# Designing a minibinder against a gamma-butyrobetaine hydroxylase-like domain

Target sequence: MDAPKSIEASRDDRELRITWNDGHQSAYGFKYLREQCQCAQCVDEITGELLLDPDSVPTDIQINDAKLVGNYALKIIWSNGHDTGLYTWIRLRELCHSSTGQQPPTGTDD

Starting binder: DPYYEIEIEFYFEGDNLIVIVRQYEDGDFLIMAILSATKDLEFSFRRMEFSDDEERTDENFALANEIYEIGEEVAKEVIKNQ

Folding the sequences together gives this model.
């Protein structure tokens, strides 16, 4: 199971960076990451309907705090007060693959 | 019997206080946390890092959260004494 070796938040670049135990490196823009939240306030748990309006997420959103949950997830506390988002390591790896065209990756598709 | 240490470093970078907390076991690096704080005690998460040999267990993640909280308490004390 992949777990983070390091987790870094760059305020200036507005992105979260993870180096994984397997040496893979991921980067997620803060606005993108906030838009991908799957908590019950953001996505209807039964229908899968997106409840979050992406235009409501500030372009300058920041991470105020982050906490590790069990051994499986990162909880992020956002600067606009949203604090219900858990991101499992599995989800974060999936987001890295899906976001290749939206973020400056290290190269071509892995 | 392992010997545990916590090393704390802090400095100002502009208006932000940067706090670095490192935990060691018998001189070997285990966990590091970095956070910043404004003078109004608005915290910002910066970095968390584990040694190559650190297991990713519930207990080790709880320890990482704990040293991060120590960093927050240090920031409160440093800023209180400004």
């Amino acid at each position: 199971m992949d777990a983070p070796k390091s987790i870094e938040a760059s305020r200036d670049d507005r992105e979260l960076r993870i180096t994984w135990n397997d040496g893979h490196q991921s980067a997620y823009g803060f606005k993108y990451l906030r838009e991908q939240c799957q908590c019950a306030q953001c996505v209807d748990e039964i229908t899968g309907e997106l409840l979050l309006d992406p235009d409501s997420v500030p372009t300058d959103i920041q991470i105020n705090d982050a906490k590790l949950v069990g051994n499986y997830a990162l909880k992020i506390i956002w600067s606009n007060g949203h604090d219900t988002g858990l991101y499992t390591w599995i989800r974060l790896r999936e987001l890295c693959h899906s976001s290749t065209g939206q973020q400056p990756p290290t190269g071509t598709d892995d | 019997d392992p010997y545990y240490e916590i090393e704390i470093e802090f400095y100002f970078e502009g208006d932000n206080l940067i706090v670095i907390v490192r935990q060691y076991e018998d001189g070997d690096f285990l966990i590091m946390a970095i956070l910043s704080a404004t003078k109004d005690l608005e915290f910002s998460f910066r970095r968390m890092e584990f040694s190559d040999d650190e297991e990713r267990t519930d207990e080790n993640f709880a320890l990482a959260n704990e040293i991060y909280e120590i960093g927050e308490e240090v920031a409160k004390e440093v800023i209180k004494n400004q």

The target is a gamma-butyrobetaine hydroxylase-like N-terminal domain-containing protein from Planctomycetia, possibly just one domain of it. The 82-residue binder pairs its fourth strand with the target strand running from Lys5 to Ala9, while its first helix lies against target Leu68, Gly70, Asn71 and Trp89.

All structures and effects here come from computation, not experiment. Each mutant is built on the baseline, the best design so far, and compared with it.

## 1. Positions 52, 61 and 68

Problem: What happens with loop swap D52H and helix swaps F61R and Y68R?

Solution: The mutant ranks far worse. Arg68 gains a salt bridge to target Asp65 but sits near like-charged Lys67, and His52 forfeits the bridge to target Lys5. Arg61 keeps target Leu68 but loses Gly70, Asn71 and Trp89, a patch that probably suits an aromatic ring better.

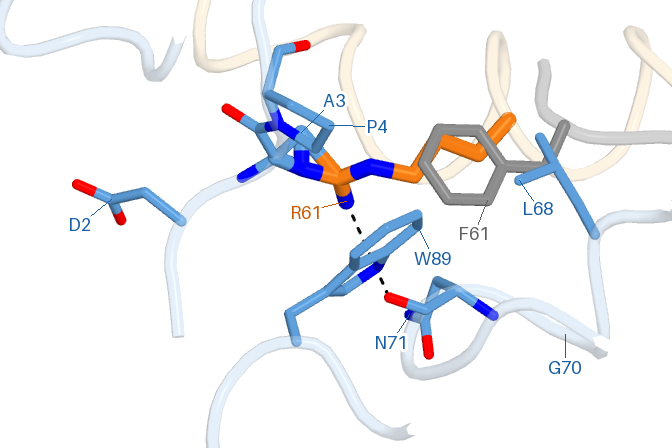
F61R near target Leu68, Asn71 and Trp89, with the old side chain gray, the new one orange and target residues blue. Throughout, dashed lines are the polar contacts of just the one model drawn; the text goes by what most predictions agree on, which may be fewer bonds.

## 2. Positions 16, 42 and 47

Problem: How do the strand swaps N16D, E42V and R47K fare?

Solution: They are predicted to be beneficial, and all three enter the baseline. Positions 16 and 42 make no lasting target contact, and Lys47 packs against target Glu8 where arginine formed a salt bridge. Binder Phe61 gains target Pro4, while binder Arg56 lets go of the target. These contacts do not clearly explain the gain.

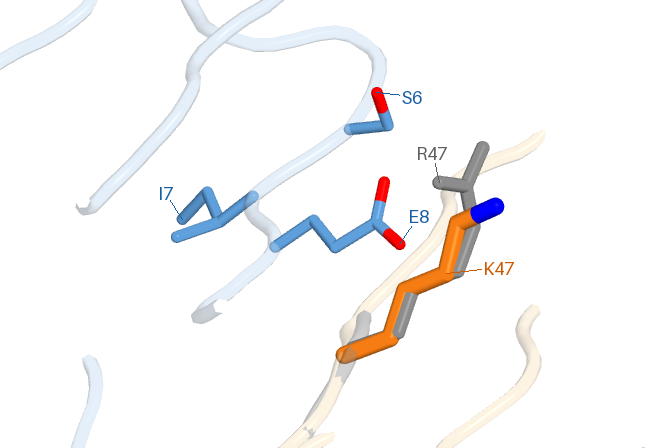
R47K beside target Ser6, Ile7 and Glu8.

## 3. Positions 47 and 54

Problem: What follows from K47I in the strand and E54I in the loop?

Solution: Computed binding goes down. Ile47 still rests on target Glu8, but without a complementary charge, which may matter. Ile54 loses a faint touch on target Asn21, and binder Asp58 loses its hydrogen bond to target Asn71.

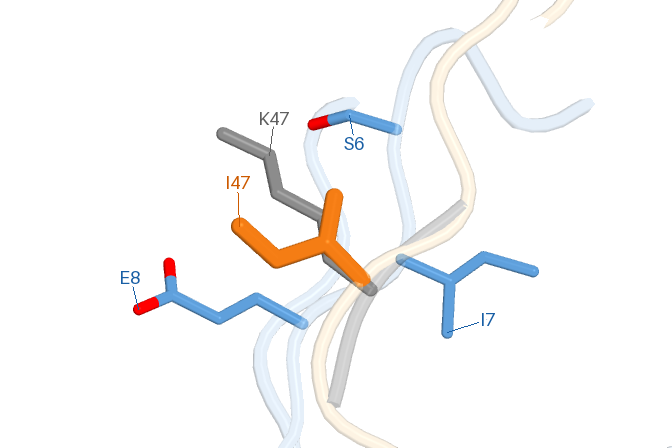
K47I beside target Ile7 and Glu8.

## 4. Positions 50, 52 and 72

Problem: What do F50E in the strand, D52E in the loop and E72D in the helix do?

Solution: The mutant ranks far worse, and its placement on the target is uncertain. In the baseline, Phe50 covers target Lys5 and Leu68, Asp52 pairs with that lysine, and Glu72 lies near target Asp65. Putting a charge against the leucine is plausibly the main cost.

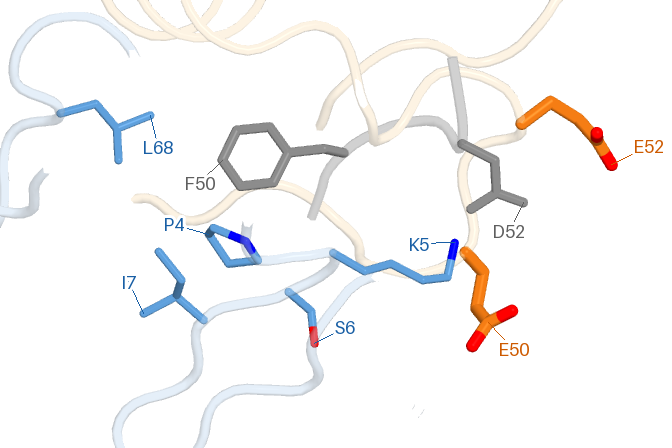
F50E and D52E laid onto the baseline pose, near target Lys5 and Leu68.

## 5. Positions 43, 45 and 54

Problem: How does the binder respond to strand swaps F43I and F45L with loop swap E54D?

Solution: They are expected to reduce affinity sharply. Positions 43 and 54 remain marginal. Phe45 packs against target Ile7, Ala9, Asp65 and Ala66, with a backbone hydrogen bond to Asn64, whereas Leu45 keeps only Ala66. Leucine seems too small for this largely nonpolar pocket.

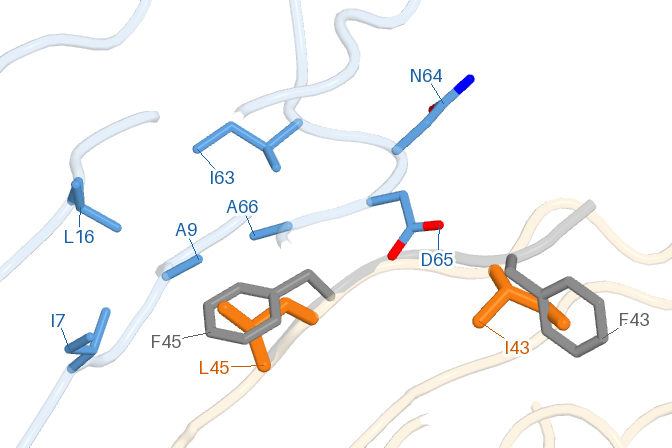
F45L and F43I near target Ile7, Ala9, Asn64 and Ala66.

## 6. Positions 43 and 46

Problem: What is the effect of F43L and R46D in the pairing strand?

Solution: The pair is predicted to be deleterious. Leu43, like phenylalanine, only grazes target Asn64. Asp46 keeps the backbone bond to target Ala9 and removes a like-charge pairing with Arg11, but loses the packing against it and forms no salt bridge. Opposite charges on paper do not guarantee an interaction.

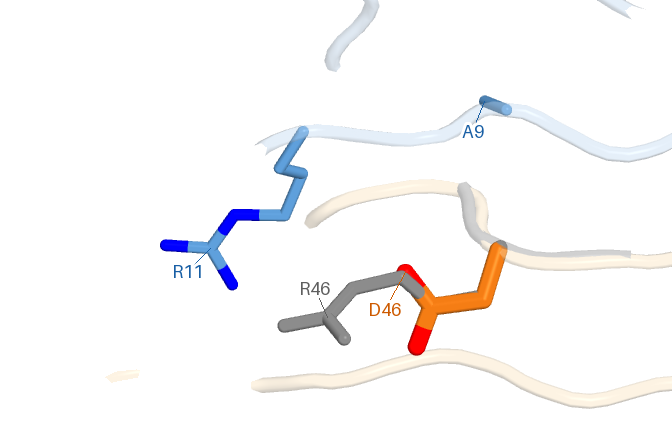
R46D beside target Ala9 and Arg11.

## 7. Positions 46, 47 and 54

Problem: Where do strand swaps R46F and K47E, plus loop swap E54L, leave the design?

Solution: It ranks worse. Phe46 gains packing on target Ala9 and Ala66, but neighbouring Phe45 loses target Ile7, Ala9 and Asn64, suggesting competition for the pocket. Glu47 brings negative charge beside target Glu8, and Leu54 makes no lasting contact.

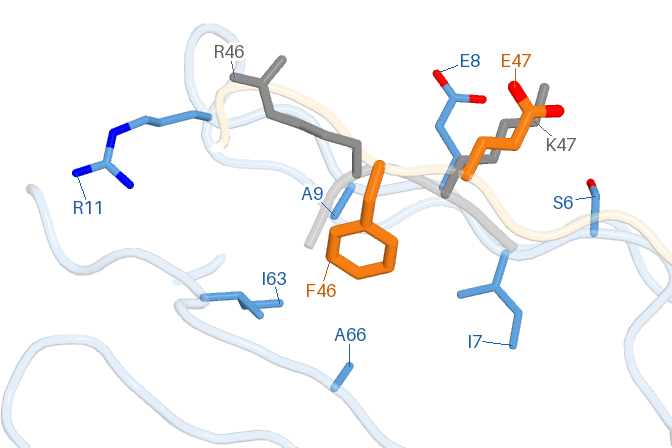
R46F and K47E near target Glu8, Ala9 and Ala66.

## 8. Positions 42, 46 and 61

Problem: What comes of strand swaps V42F and R46Y with helix swap F61W?

Solution: Computed binding goes down steeply. Phe42 newly reaches target Asn64, while Tyr46 gives up target Arg11. Trp61 retains target Leu68, Asn71 and Trp89 but trades Pro4 for Gly70. The larger ring may fit poorly, though these modest changes hardly explain so large a drop.

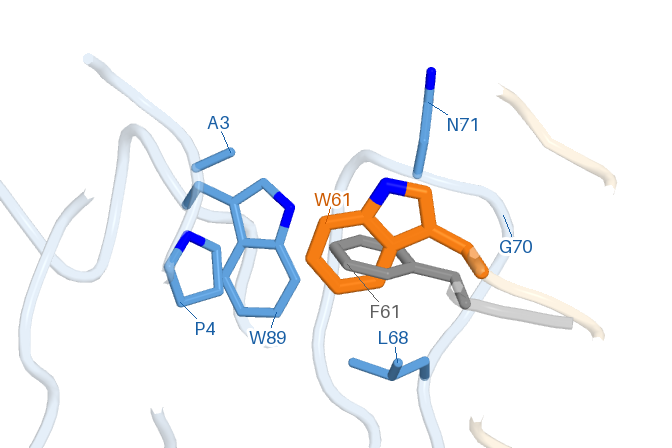
F61W among target Pro4, Leu68, Asn71 and Trp89.

## 9. Positions 50 and 54

Problem: How do F50Y in the strand and E54Q in the loop compare with the baseline?

Solution: They are expected to reduce affinity. Tyr50 keeps the backbone bond to target Lys5 and the packing on Leu68, but no longer packs on the lysine. Gln54 loses its light touch on target Asn21, and binder Phe61 leaves target Pro4. Even an added hydroxyl may disturb the fit.

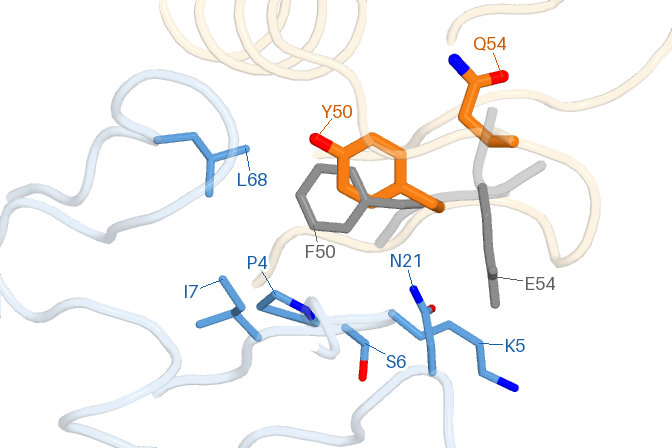
F50Y and E54Q near target Lys5, Asn21 and Leu68.

## 10. Positions 49, 50 and 65

Problem: What results from strand swaps E49Y and F50M with helix swap N65E?

Solution: The combination is predicted to be strongly deleterious. Tyr49 adds a hydrogen bond and packing with target Lys5, but Met50 retains only its backbone bond there. Glu65 loses both the packing and the hydrogen bond that asparagine makes with target Leu68. With Met50 also off that leucine, uncovering it is a likely cost.

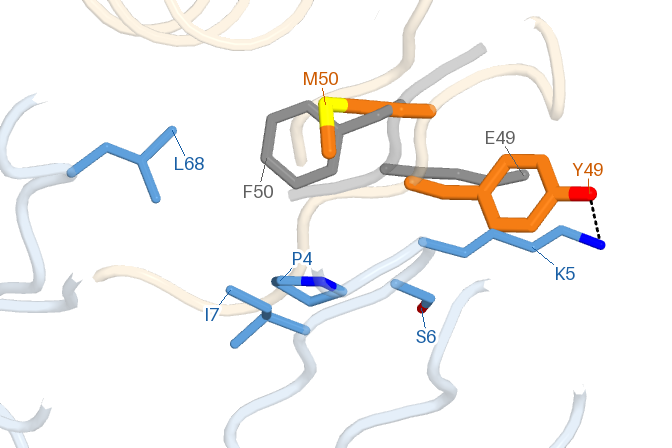
F50M and E49Y near target Lys5, Ser6 and Leu68.

## 11. Positions 45 and 48

Problem: What happens when the pairing strand takes F45L and M48S?

Solution: This mutant ranks far worse. Leu45 again reaches only target Ala66. Ser48 preserves the backbone bond to target Ile7 but loses methionine's contact with Leu68. Strand pairing apparently needs nonpolar bulk alongside it.

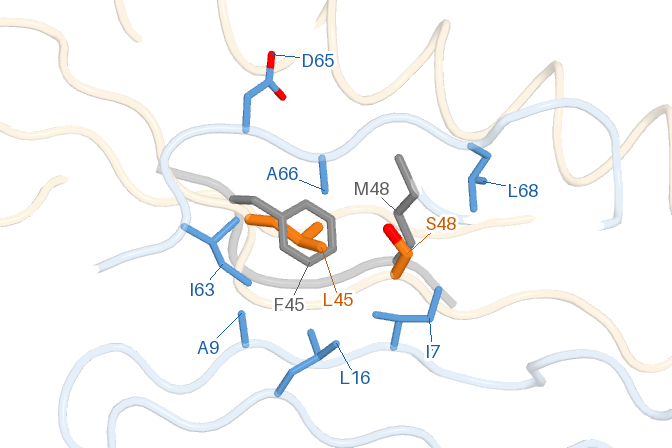
F45L and M48S near target Ile7, Ala66 and Leu68.

## 12. Positions 46, 48 and 50

Problem: How do R46Q, M48Y and F50K, all in the pairing strand, turn out?

Solution: Computed binding goes down markedly. The backbone bonds survive, but the binder shifts and Gln46 leaves target Arg11. Tyr48 packs on target Ile7 and Lys50 hydrogen-bonds to target Asn21, yet both abandon Leu68, which probably outweighs those gains.

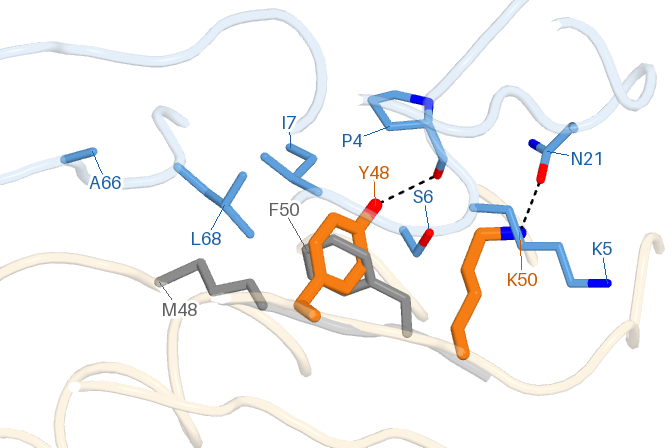
M48Y and F50K near target Ile7, Asn21 and Leu68.

## 13. Positions 45, 46 and 48

Problem: What do the strand swaps F45L, R46D and M48T do together?

Solution: They are predicted to be highly deleterious, and no reliable arrangement of the complex emerges. The replaced side chains pack on the target's Ile7 pocket, Arg11 and Leu68, respectively. Shrinking them all may leave too little to hold the strand in place.

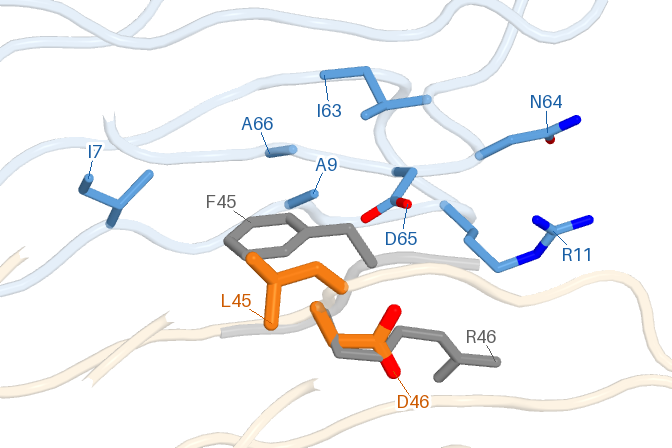
F45L and R46D laid onto the baseline pose, near target Ile7, Arg11 and Ala66.

## 14. Positions 43, 46 and 68

Problem: What is the outcome of strand swaps F43T and R46V with helix swap Y68K?

Solution: The set is predicted to be neutral and is not kept. Thr43 stays peripheral, and Val46 keeps the backbone bond to target Ala9 while leaving Arg11. Lys68 turns a glancing contact with target Asp65 into a salt bridge. Either the effects cancel or each is small.

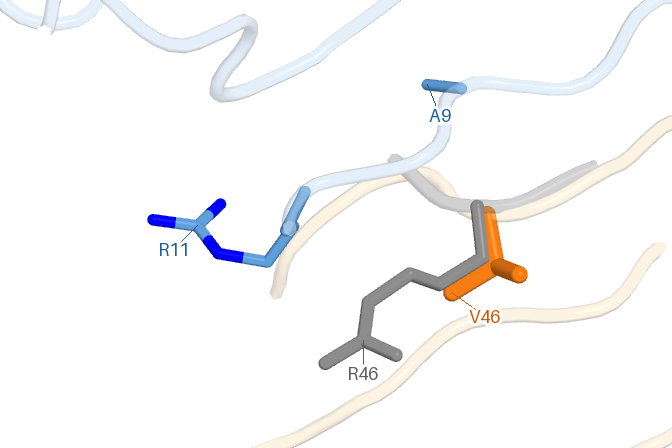
R46V beside target Ala9 and Arg11.

## 15. Positions 43 and 58

Problem: How does F43L in the strand combine with D58N in the helix?

Solution: The mutant ranks about the same, so the baseline stays. Leu43 still just brushes target Asn64. Asn58 packs on and hydrogen-bonds to target Asn71 as aspartate does, suggesting the charge is dispensable. The result also hints that R46D drove the loss in mutant 6.

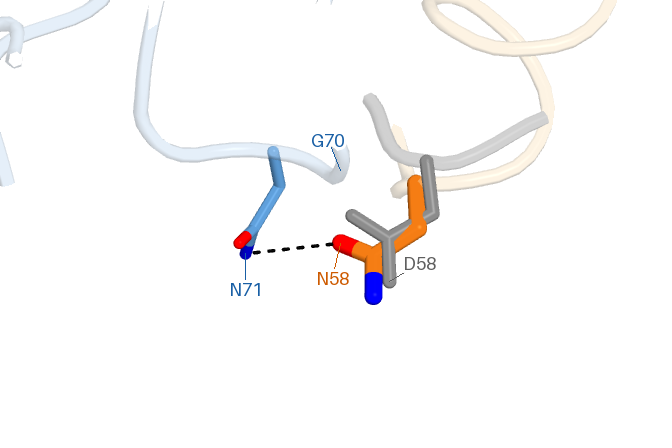
D58N beside target Gly70 and Asn71.

## 16. Positions 44 and 61

Problem: What effect do S44T in the strand and F61Y in the helix have?

Solution: They are expected to reduce affinity. Thr44 loses serine's hydrogen bond to target Arg11. Tyr61 hydrogen-bonds to the backbone of target Pro4 but loses Trp89, so its hydroxyl may draw the ring away from a useful aromatic contact. Either swap could be responsible.

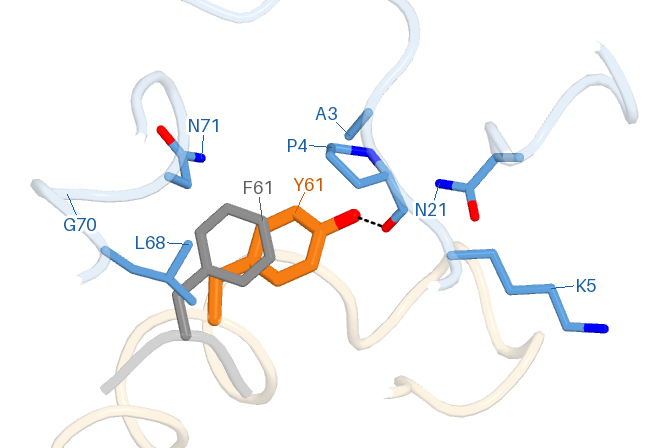
F61Y near target Pro4, Leu68 and Asn71.

## 17. Positions 46, 49 and 50

Problem: How does the pairing strand take R46E, E49I and F50P?

Solution: The mutant ranks far worse, with no dependable binding geometry. The original residues pack on target Arg11, Ser6, and Lys5 with Leu68, respectively. Proline lacks both the aromatic ring and a backbone NH, so it may break the pairing with target Lys5.

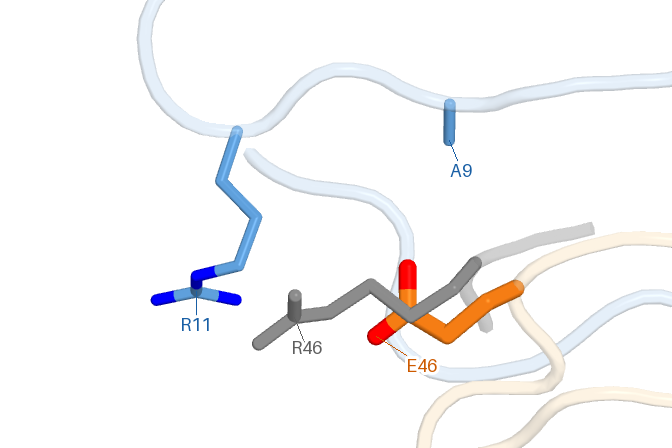
R46E laid onto the baseline pose, beside target Ala9 and Arg11.

## 18. Positions 56 and 72

Problem: What follows from R56L in the loop and E72K in the helix?

Solution: They are expected to enhance affinity, and both enter the baseline. Arg56 has no stable contact in the previous baseline, whereas Leu56 packs against target Ala3, Lys5 and Asn21. Binder residues 51, 52 and 54 gain backbone hydrogen bonds to target Lys5, although binder Glu49 leaves target Ser6. Lys72 replaces a like-charge pairing with a salt bridge to target Asp65. Both swaps make chemical sense, but their shares cannot be separated.

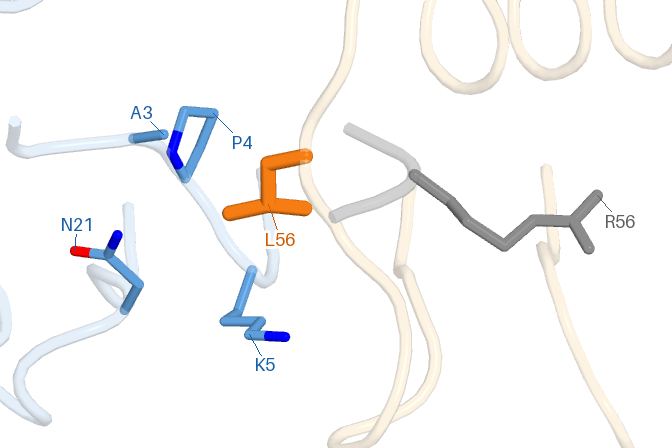
R56L near target Ala3, Lys5 and Asn21, with the previous binder laid onto the mutant's pose.

## What this target wants

The best design is mutant 18, which carries N16D, E42V, R47K, R56L and E72K. It ranks better than the start, and its interface is predicted with confidence.

Final sequence: DPYYEIEIEFYFEGDDLIVIVRQYEDGDFLIMAILSATKDLVFSFRKMEFSDDEELTDENFALANEIYEIGKEVAKEVIKNQ

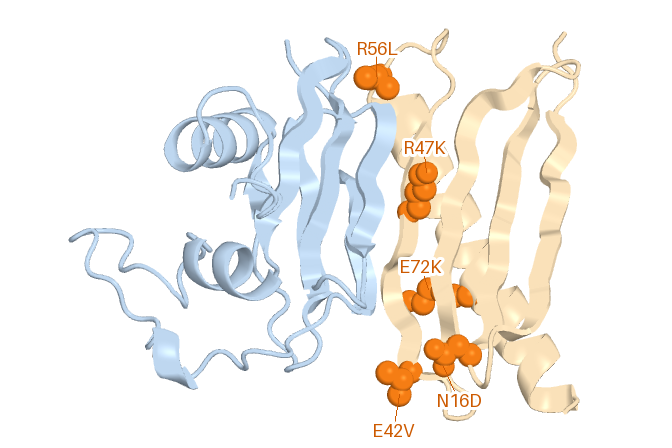
The final complex, with the target pale blue, the binder pale orange and side chains that differ from the start as orange spheres.

Because swaps always come in groups, preferences at single positions are inferences. The predictions favor a binder strand paired with target Lys5 through Ala9 and backed by nonpolar side chains. Binder Phe45 fills the pocket at target Ile7, Ala9 and Ala66. Binder Met48, Phe50 and Phe61 cover target Leu68, with Asn65 bonding to its backbone and Phe61 also reaching target Trp89.

Around this core, they favor binder Leu56 against target Ala3 and Lys5, Lys47 beside target Glu8, Lys72 opposite target Asp65, and Ser44 bonding to target Arg11. Binder position 43 appears tolerant, and 58 accepts aspartate or asparagine.

They disfavor shrinking binder residues 45 or 48, placing acids at 46 or 47, and putting charge or proline at 50. Every mutant that replaces Phe45, Phe50 or Phe61 ranks worse, even with tyrosine at 50 or 61, so those rings are best left in place.